# Mutating a helical minibinder against a bacterial PIN-family toxin

Target, a putative PIN-family toxin component of a bacterial toxin-antitoxin system: MSADRPKIRAVFDCMVFLQGAARRESPAGACLLLVELEAVELYLSKEIIAEVRDVLTRPRVKQKFPALTEQLVDRFLAVLEKRAVLIPNVPRVFTYERDLKDEPYINLAIAAGASYLVSRDSDILDLRTPSRPDCDRLRNCAPRLQIVDPVAFLVELRRSEQSRY

Starting minibinder, 81 residues: DKSKLDLIYNFAQRLLTLLKRQRKKNDEEILYWAEAFFELMMDIFEILKGDGDEEENKKMPKLFKKIKKELKKWKKELEEQ

Structure prediction before any mutation:
């Protein structure tokens, strides 16, 4: 009996979506391409979709990135929703009072059984630090979850493919 | 899937342009992630190439060769610093 290798399951934080939508030739843009190519299985929740839409349509974001028109944002999100797996009911099992806005991404990663949470946010990345109490609590909820920035994600996927021999 | 091959081709063209445009800045981070991502694109192309037409399948290896050449130039220049 042979076991199929599981797909790489990932959750991206909001800034990965913003950076990737705004600048396709970037580490975040590369991560999004891997989702479109179905090399990465991206998970979403309704709460996260709503936040990404809100952020991408903010006046200051449109001012900084004029190419992010309403039409481009709609198309971008439609592509993501077509490729991603929607988890309809994400339990709040992890609390992160220091940064409440990041809890939905963390809890989605737990619910999805994700291998990776991809983020450049310092509060999320701090969850990697072994001496911190929040890191210990997260490891109890999701012992195999790796928190990486977009560059580290790409490098890890490359190494995983090379060892697949 | 021809649409996935189009996505790879378009991104690879943009990556080549980025590499040529940014080379003088000698940014090690760009080299690091671009090399990792380029290898992933090549692997995905090999899985998908049977789905594309003959012309598309011939254009992609030529583009990959250009990207590989540009990455070698980047590595050589960064080593000389």
């Amino acid at each position: 009996m042979s076991a199929d290798r599981p797909k790489i399951r990932a959750v991206f934080d909001c800034m990965v979506f913003l950076q990737g939508a705004a600048r396709r030739e970037s580490p975040a843009g590369a991560c999004l391409l891997l989702v479109e190519l179905e090399a990465v299985e991206l998970y979403l929740s309704k709460e996260i979709i709503a936040e990404v839409r809100d952020v991408l349509t903010r006046p200051r974001v449109k001012q900084k990135f004029p190419a992010l028109t309403e039409q481009l944002v709609d198309r971008f999100l439609a592509v993501l929703e077509k490729r991603a797996v929607l988890i309809p009911n994400v339990p709040r099992v992890f609390t992160y009072e220091r940064d409440l806005k990041d809890e939905p991404y963390i809890n989605l990663a737990i619910a999805a059984g994700a291998s990776y949470l991809v983020s450049r946010d310092s509060d999320i990345l701090d969850l990697r630090t072994p001496s911190r109490p929040d890191c210990d609590r997260l490891r109890n909820c999701a012992p195999r979850l790796q928190i990486v920035d977009p560059v580290a994600f790409l490098v890890e996927l490359r190494r995983s493919e090379q060892s697949r021999y | 899937d021809k649409s996935k091959l189009d996505l790879i081709y378009n991104f690879a063209q943009r990556l080549l342009t980025l590499l040529k445009r940014q080379r003088k800045k000698n940014d090690e981070e760009i080299l690091y992630w671009a090399e990792a991502f380029f290898e992933l694109m090549m692997d995905i192309f090999e899985i998908l190439k049977g789905d594309g037409d003959e012309e598309e399948n011939k254009k992609m290896p030529k583009l990959f060769k250009k990207i590989k050449k540009e990455l070698k130039k980047w590595k050589k220049e960064l080593e000389e610093q």

The site was a hydrophobic helical patch (target A30, L33, L34, L37, V151, L154 and V155) with a charged rim (target R24, E25, E38, R158 and E161). Binder helices 1 and 2 lay across it. Below, target residues are always labelled as such, and all others belong to the binder.

All structures and binding changes were computed, and none was checked by experiment. Each design was compared with the parent sequence, the best one up to that point.

## Design 1: E39->G and I47->R

E39->G with I47->R improved predicted binding. On helix 2, glycine gave up E39's salt bridge with target R158, while R47 formed one with target E161, where isoleucine had made no lasting contact. The new charge pair may have outweighed the lost one, though neither mutation was tested alone. Both entered the parent sequence.

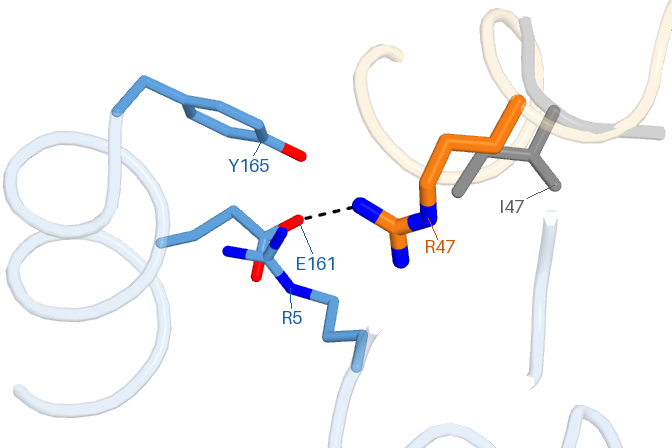
I47->R, with the old side chain in gray, the new in orange, and target R5, E161 and Y165 in blue. The close-ups each come from a single predicted structure, whose polar contacts are dashed; the text goes by what most predictions agree on, which may be fewer bonds.

## Design 2: R14->S and R47->L

The design carrying R14->S and R47->L underperformed in silico and was dropped. On helix 1, serine replaced the salt bridge to target E25 with a hydrogen bond. L47 only grazed target M1 and S2, and its inability to pair with target E161 plausibly contributed to the decline.

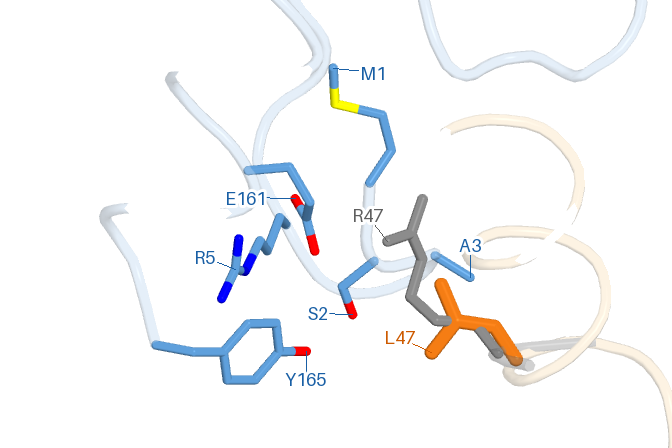
R47->L beside target M1, S2, R5 and E161.

## Design 3: K4->I and R14->Y

K4->I and R14->Y greatly reduced predicted binding. In the parent sequence, these helix 1 residues formed salt bridges with target E38 and E25, respectively. Neither replacement carried a charge, but the variant could not be placed reliably on the target, so the cause remained uncertain.

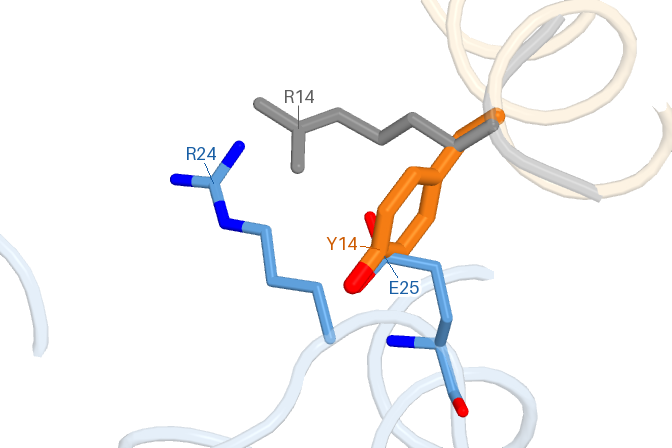
R14->Y overlaid on the parent pose, near target R24 and E25.

## Design 4: K4->Y and G39->Q

Combining K4->Y with G39->Q gave a poorer predicted binder. Tyrosine still lay against target L37 and E38, but offered the glutamate a hydrogen bond in place of a salt bridge. Q39 rested on target R158, while F11 lost contact with target R24 and A36 with target L154. The missing charge at position 4 was one possible cause.

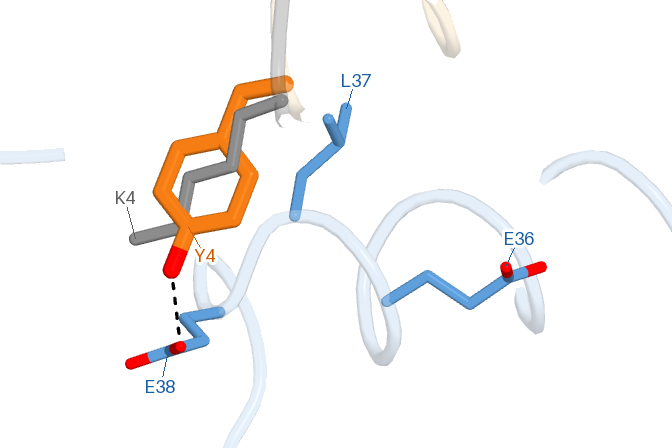
K4->Y with target E36, L37 and E38.

## Design 5: L18->K and L40->F

L18->K plus L40->F was predicted to destabilize the complex. K18 gained a hydrogen bond to the backbone of target E25, a residue that leucine had only brushed. On helix 2, F40 kept leucine's contacts with target L157 and R158 and reached target L34 and A39, but both it and A36 lost target L154. The rigid ring may have fitted this spot less well.

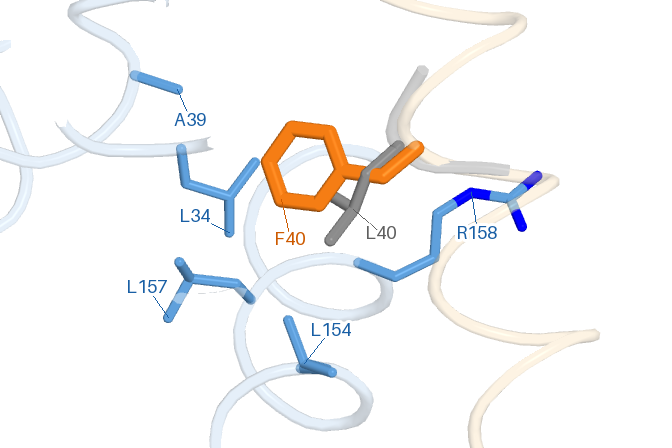
L40->F among target L34, A39, L154, L157 and R158.

## Design 6: L7->M and L40->K

With L7->M and L40->K, the design was expected to be a weaker binder. Methionine extended the helix 1 contact from target L37 to target L33 and E36. K40 paired with target E161 but abandoned leucine's packing against target L154, L157 and R158. A salt bridge at the rim was probably poor compensation for that packing.

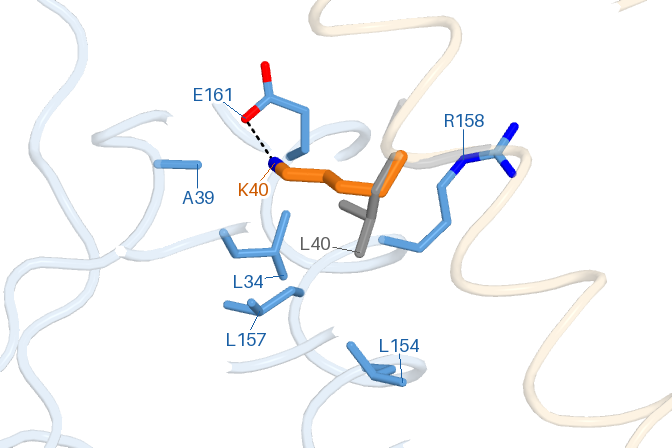
L40->K with target L154, L157, R158 and E161.

## Design 7: Y32->F and R47->V

Predicted binding was sharply reduced by Y32->F with R47->V. Phenylalanine lacked tyrosine's hydroxyl but preserved its contacts with target V151 and V155. V47 touched target Y165 and lost the salt bridge to target E161. As in design 2, removing R47 looked costly, although a role for the missing hydroxyl could not be excluded.

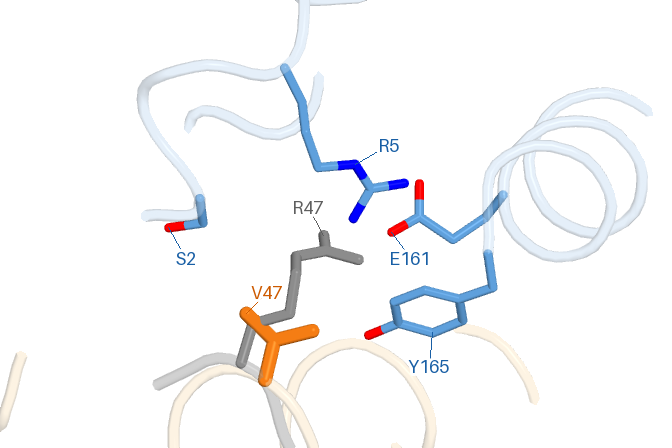
R47->V near target S2, R5, E161 and Y165.

## Design 8: K4->Y and A36->Y

K4->Y paired with A36->Y produced a far poorer predicted binder. No dependable binding arrangement emerged. In the parent sequence, the small A36 of helix 2 sat against target L154 and V155, so tyrosine may have been too bulky there, compounding the loss of K4's salt bridge to target E38.

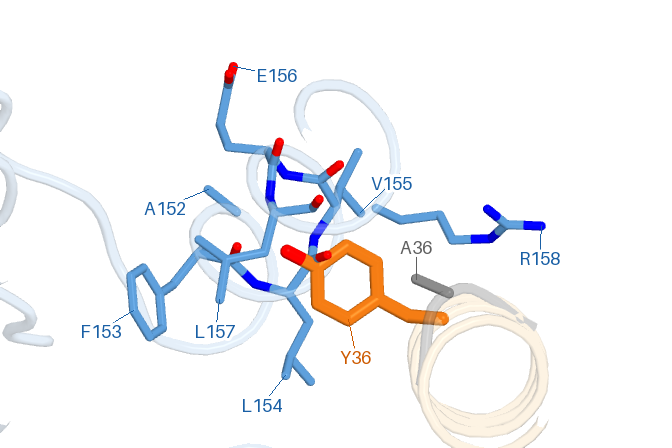
A36->Y superimposed on the parent pose, with target L154, V155 and R158.

## Design 9: G39->D and G52->I

G39->D and G52->I left predicted binding essentially unchanged, and neither was kept. Aspartate restored a salt bridge to target R158, which A36 now also touched. Loop position 52 made no stable target contact with either residue. An added charge pair at the rim thus brought no evident benefit, perhaps because water competes well for exposed charges.

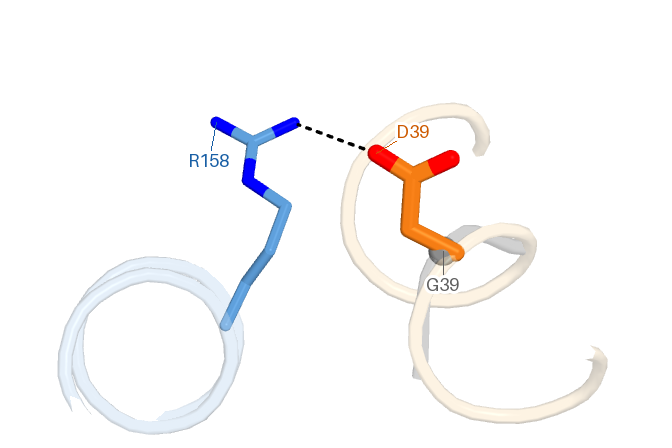
G39->D next to target R158.

## Design 10: F37->I and G52->F

The design with F37->I and G52->F outperformed the parent sequence in silico by a wide margin. On helix 2, I37 retained target A30 and L33 and exchanged target L154 for target L34. Nearby, L40 gained target L34 and M41 gained target L33, while F11 shifted from target R24 to target E25 and Y32 lost target V151.

The smaller, branched side chain may have let helix 2 settle more closely onto the target's leucines. F52 made no persistent target contact, which pointed toward I37 without isolating it. Both mutations were carried into the new parent sequence.

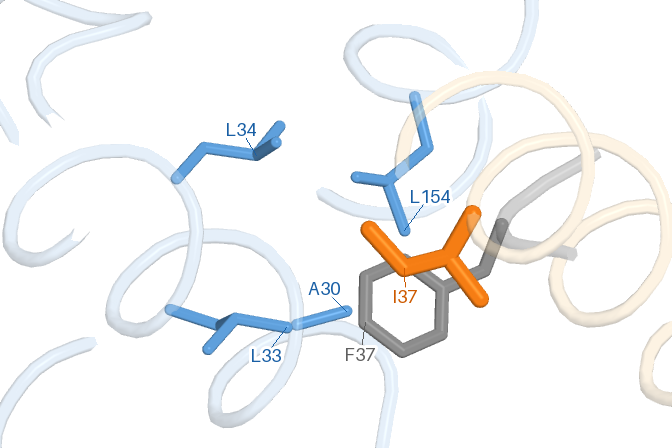
F37->I among target A30, L33, L34 and L154.

## Design 11: F11->L and R21->T

F11->L with R21->T was predicted to destabilize the complex severely. From helix 1, the F11 ring had spanned target E25, G29, A30 and L33, whereas leucine reached only target L33. Position 21 did not engage the target before or after. Glycine and alanine leave a shallow surface on a helix, and a broad ring probably covered it better.

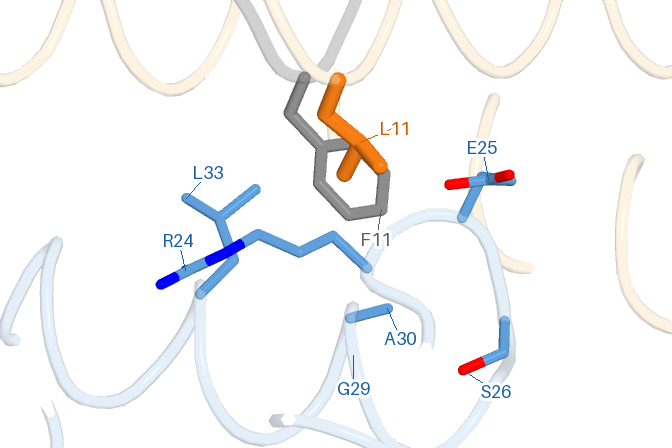
F11->L facing target E25, G29, A30 and L33.

## Design 12: L18->H and D43->A

After L18->H and D43->A, predicted binding was about the same, and the parent sequence was retained. Histidine leaned on target E25 as leucine had. On helix 2, A43 lost a salt bridge to target R158, but now touched target E161 without aspartate's like charge. The lost attraction and relieved repulsion may have cancelled.

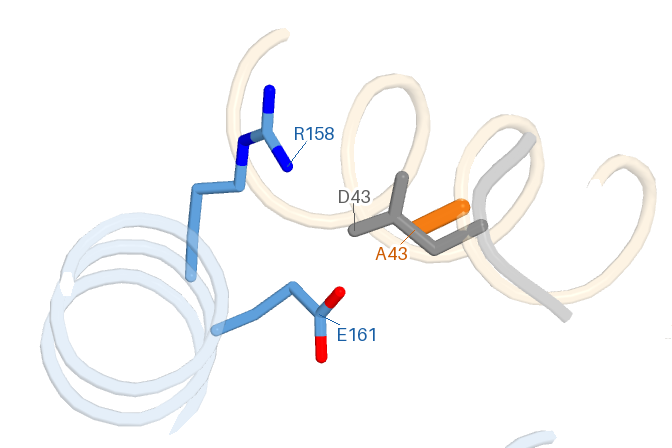
D43->A with target R158 and E161.

## Design 13: F38->H and E77->Q

F38->H with E77->Q performed on a par with the parent sequence in silico and was not adopted. Neither position 38 on helix 2 nor position 77 on helix 3 made a sustained target contact in either form, consistent with the neutral result.

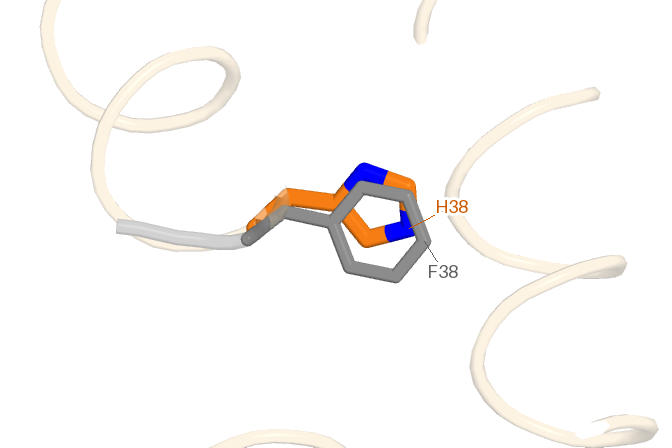
F38->H, with no target residue near enough to show.

## Design 14: W33->V and L48->H

W33->V and L48->H were expected to yield a much weaker binder. The variant's position on the target was unresolved. On helix 2, W33 had spanned target E25, S26, P27, A30, V151 and L154, a reach that valine could hardly match. That loss was the likelier cause, though a polar residue replacing the non-contacting L48 might also have disturbed the binder's fold.

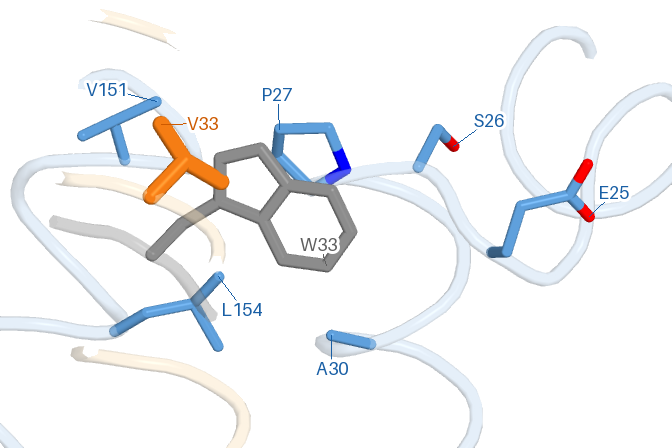
W33->V amid target E25, S26, P27, A30, V151 and L154.

## Design 15: R14->E and I44->V

Predicted binding was roughly unchanged with R14->E and I44->V, so the parent sequence stood. Reversing the charge moved the salt bridge from target E25 to target R24, although it left E14 near the like-charged target E25. These adjacent, opposite charges apparently offered a partner for either sign. On helix 2, valine maintained isoleucine's contact with target L37.

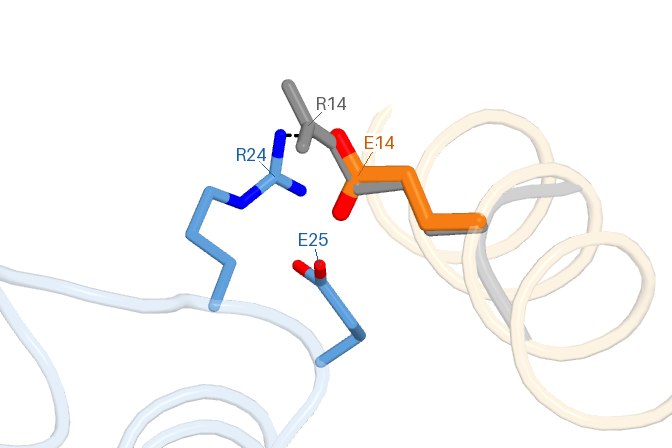
R14->E beside target R24 and E25.

## Design 16: F11->V and I44->V

F11->V together with I44->V made a much poorer predicted binder. The modelled complex was too uncertain to assign contacts. Because I44->V had been tolerated in design 15, the probable cause was removal of the ring covering target G29, A30 and L33, echoing design 11.

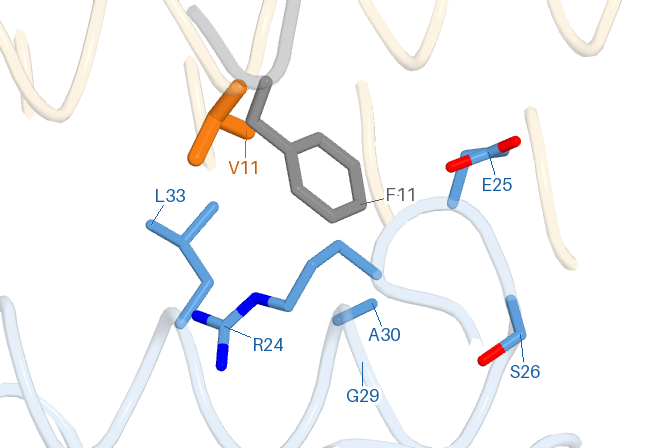
F11->V placed on the parent pose, with target E25, G29, A30 and L33.

## Final sequence and target preferences

Design 10 was the best overall, carrying E39->G, I47->R, F37->I and G52->F. It was a far better predicted binder than the starting sequence, and its interface was modelled with confidence.

Final sequence: DKSKLDLIYNFAQRLLTLLKRQRKKNDEEILYWAEAIFGLMMDIFERLKGDFDEEENKKMPKLFKKIKKELKKWKKELEEQ

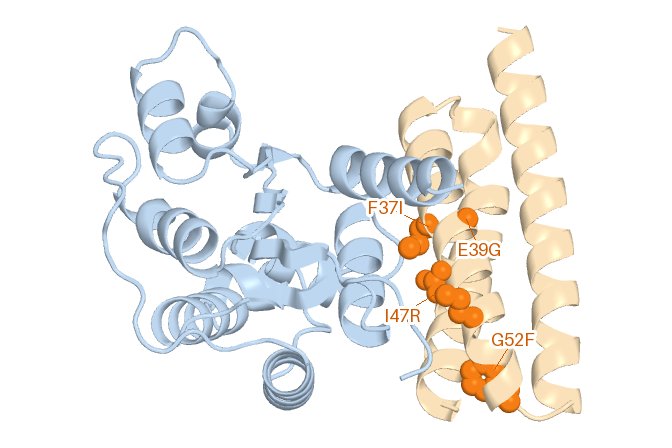
The final complex, with the target in pale blue, the binder in pale orange and the mutated side chains as orange spheres.

Because mutations came in pairs, preferences at single positions remained inferences. At the hydrophobic centre, the predictions favored broad aromatics at F11 and W33, a small residue at A36, and branched aliphatics at I37 and L40. L7, I8 and I44 covered target L37, with valine tolerated at position 44.

At the rim, they favored K4 opposite target E38, and arginine at position 47. R47 initially paired with target E161, but in the final model it lay near the like-charged target R5 without that bridge, so its role was less certain. Positions 14, 18, 39 and 43 each accepted a change in chemistry with little net effect.

The predictions argued against shrinking the aromatics at 11 and 33, placing rings at 36 or 40, putting lysine at 40, and removing the positive charges at 4 and 47.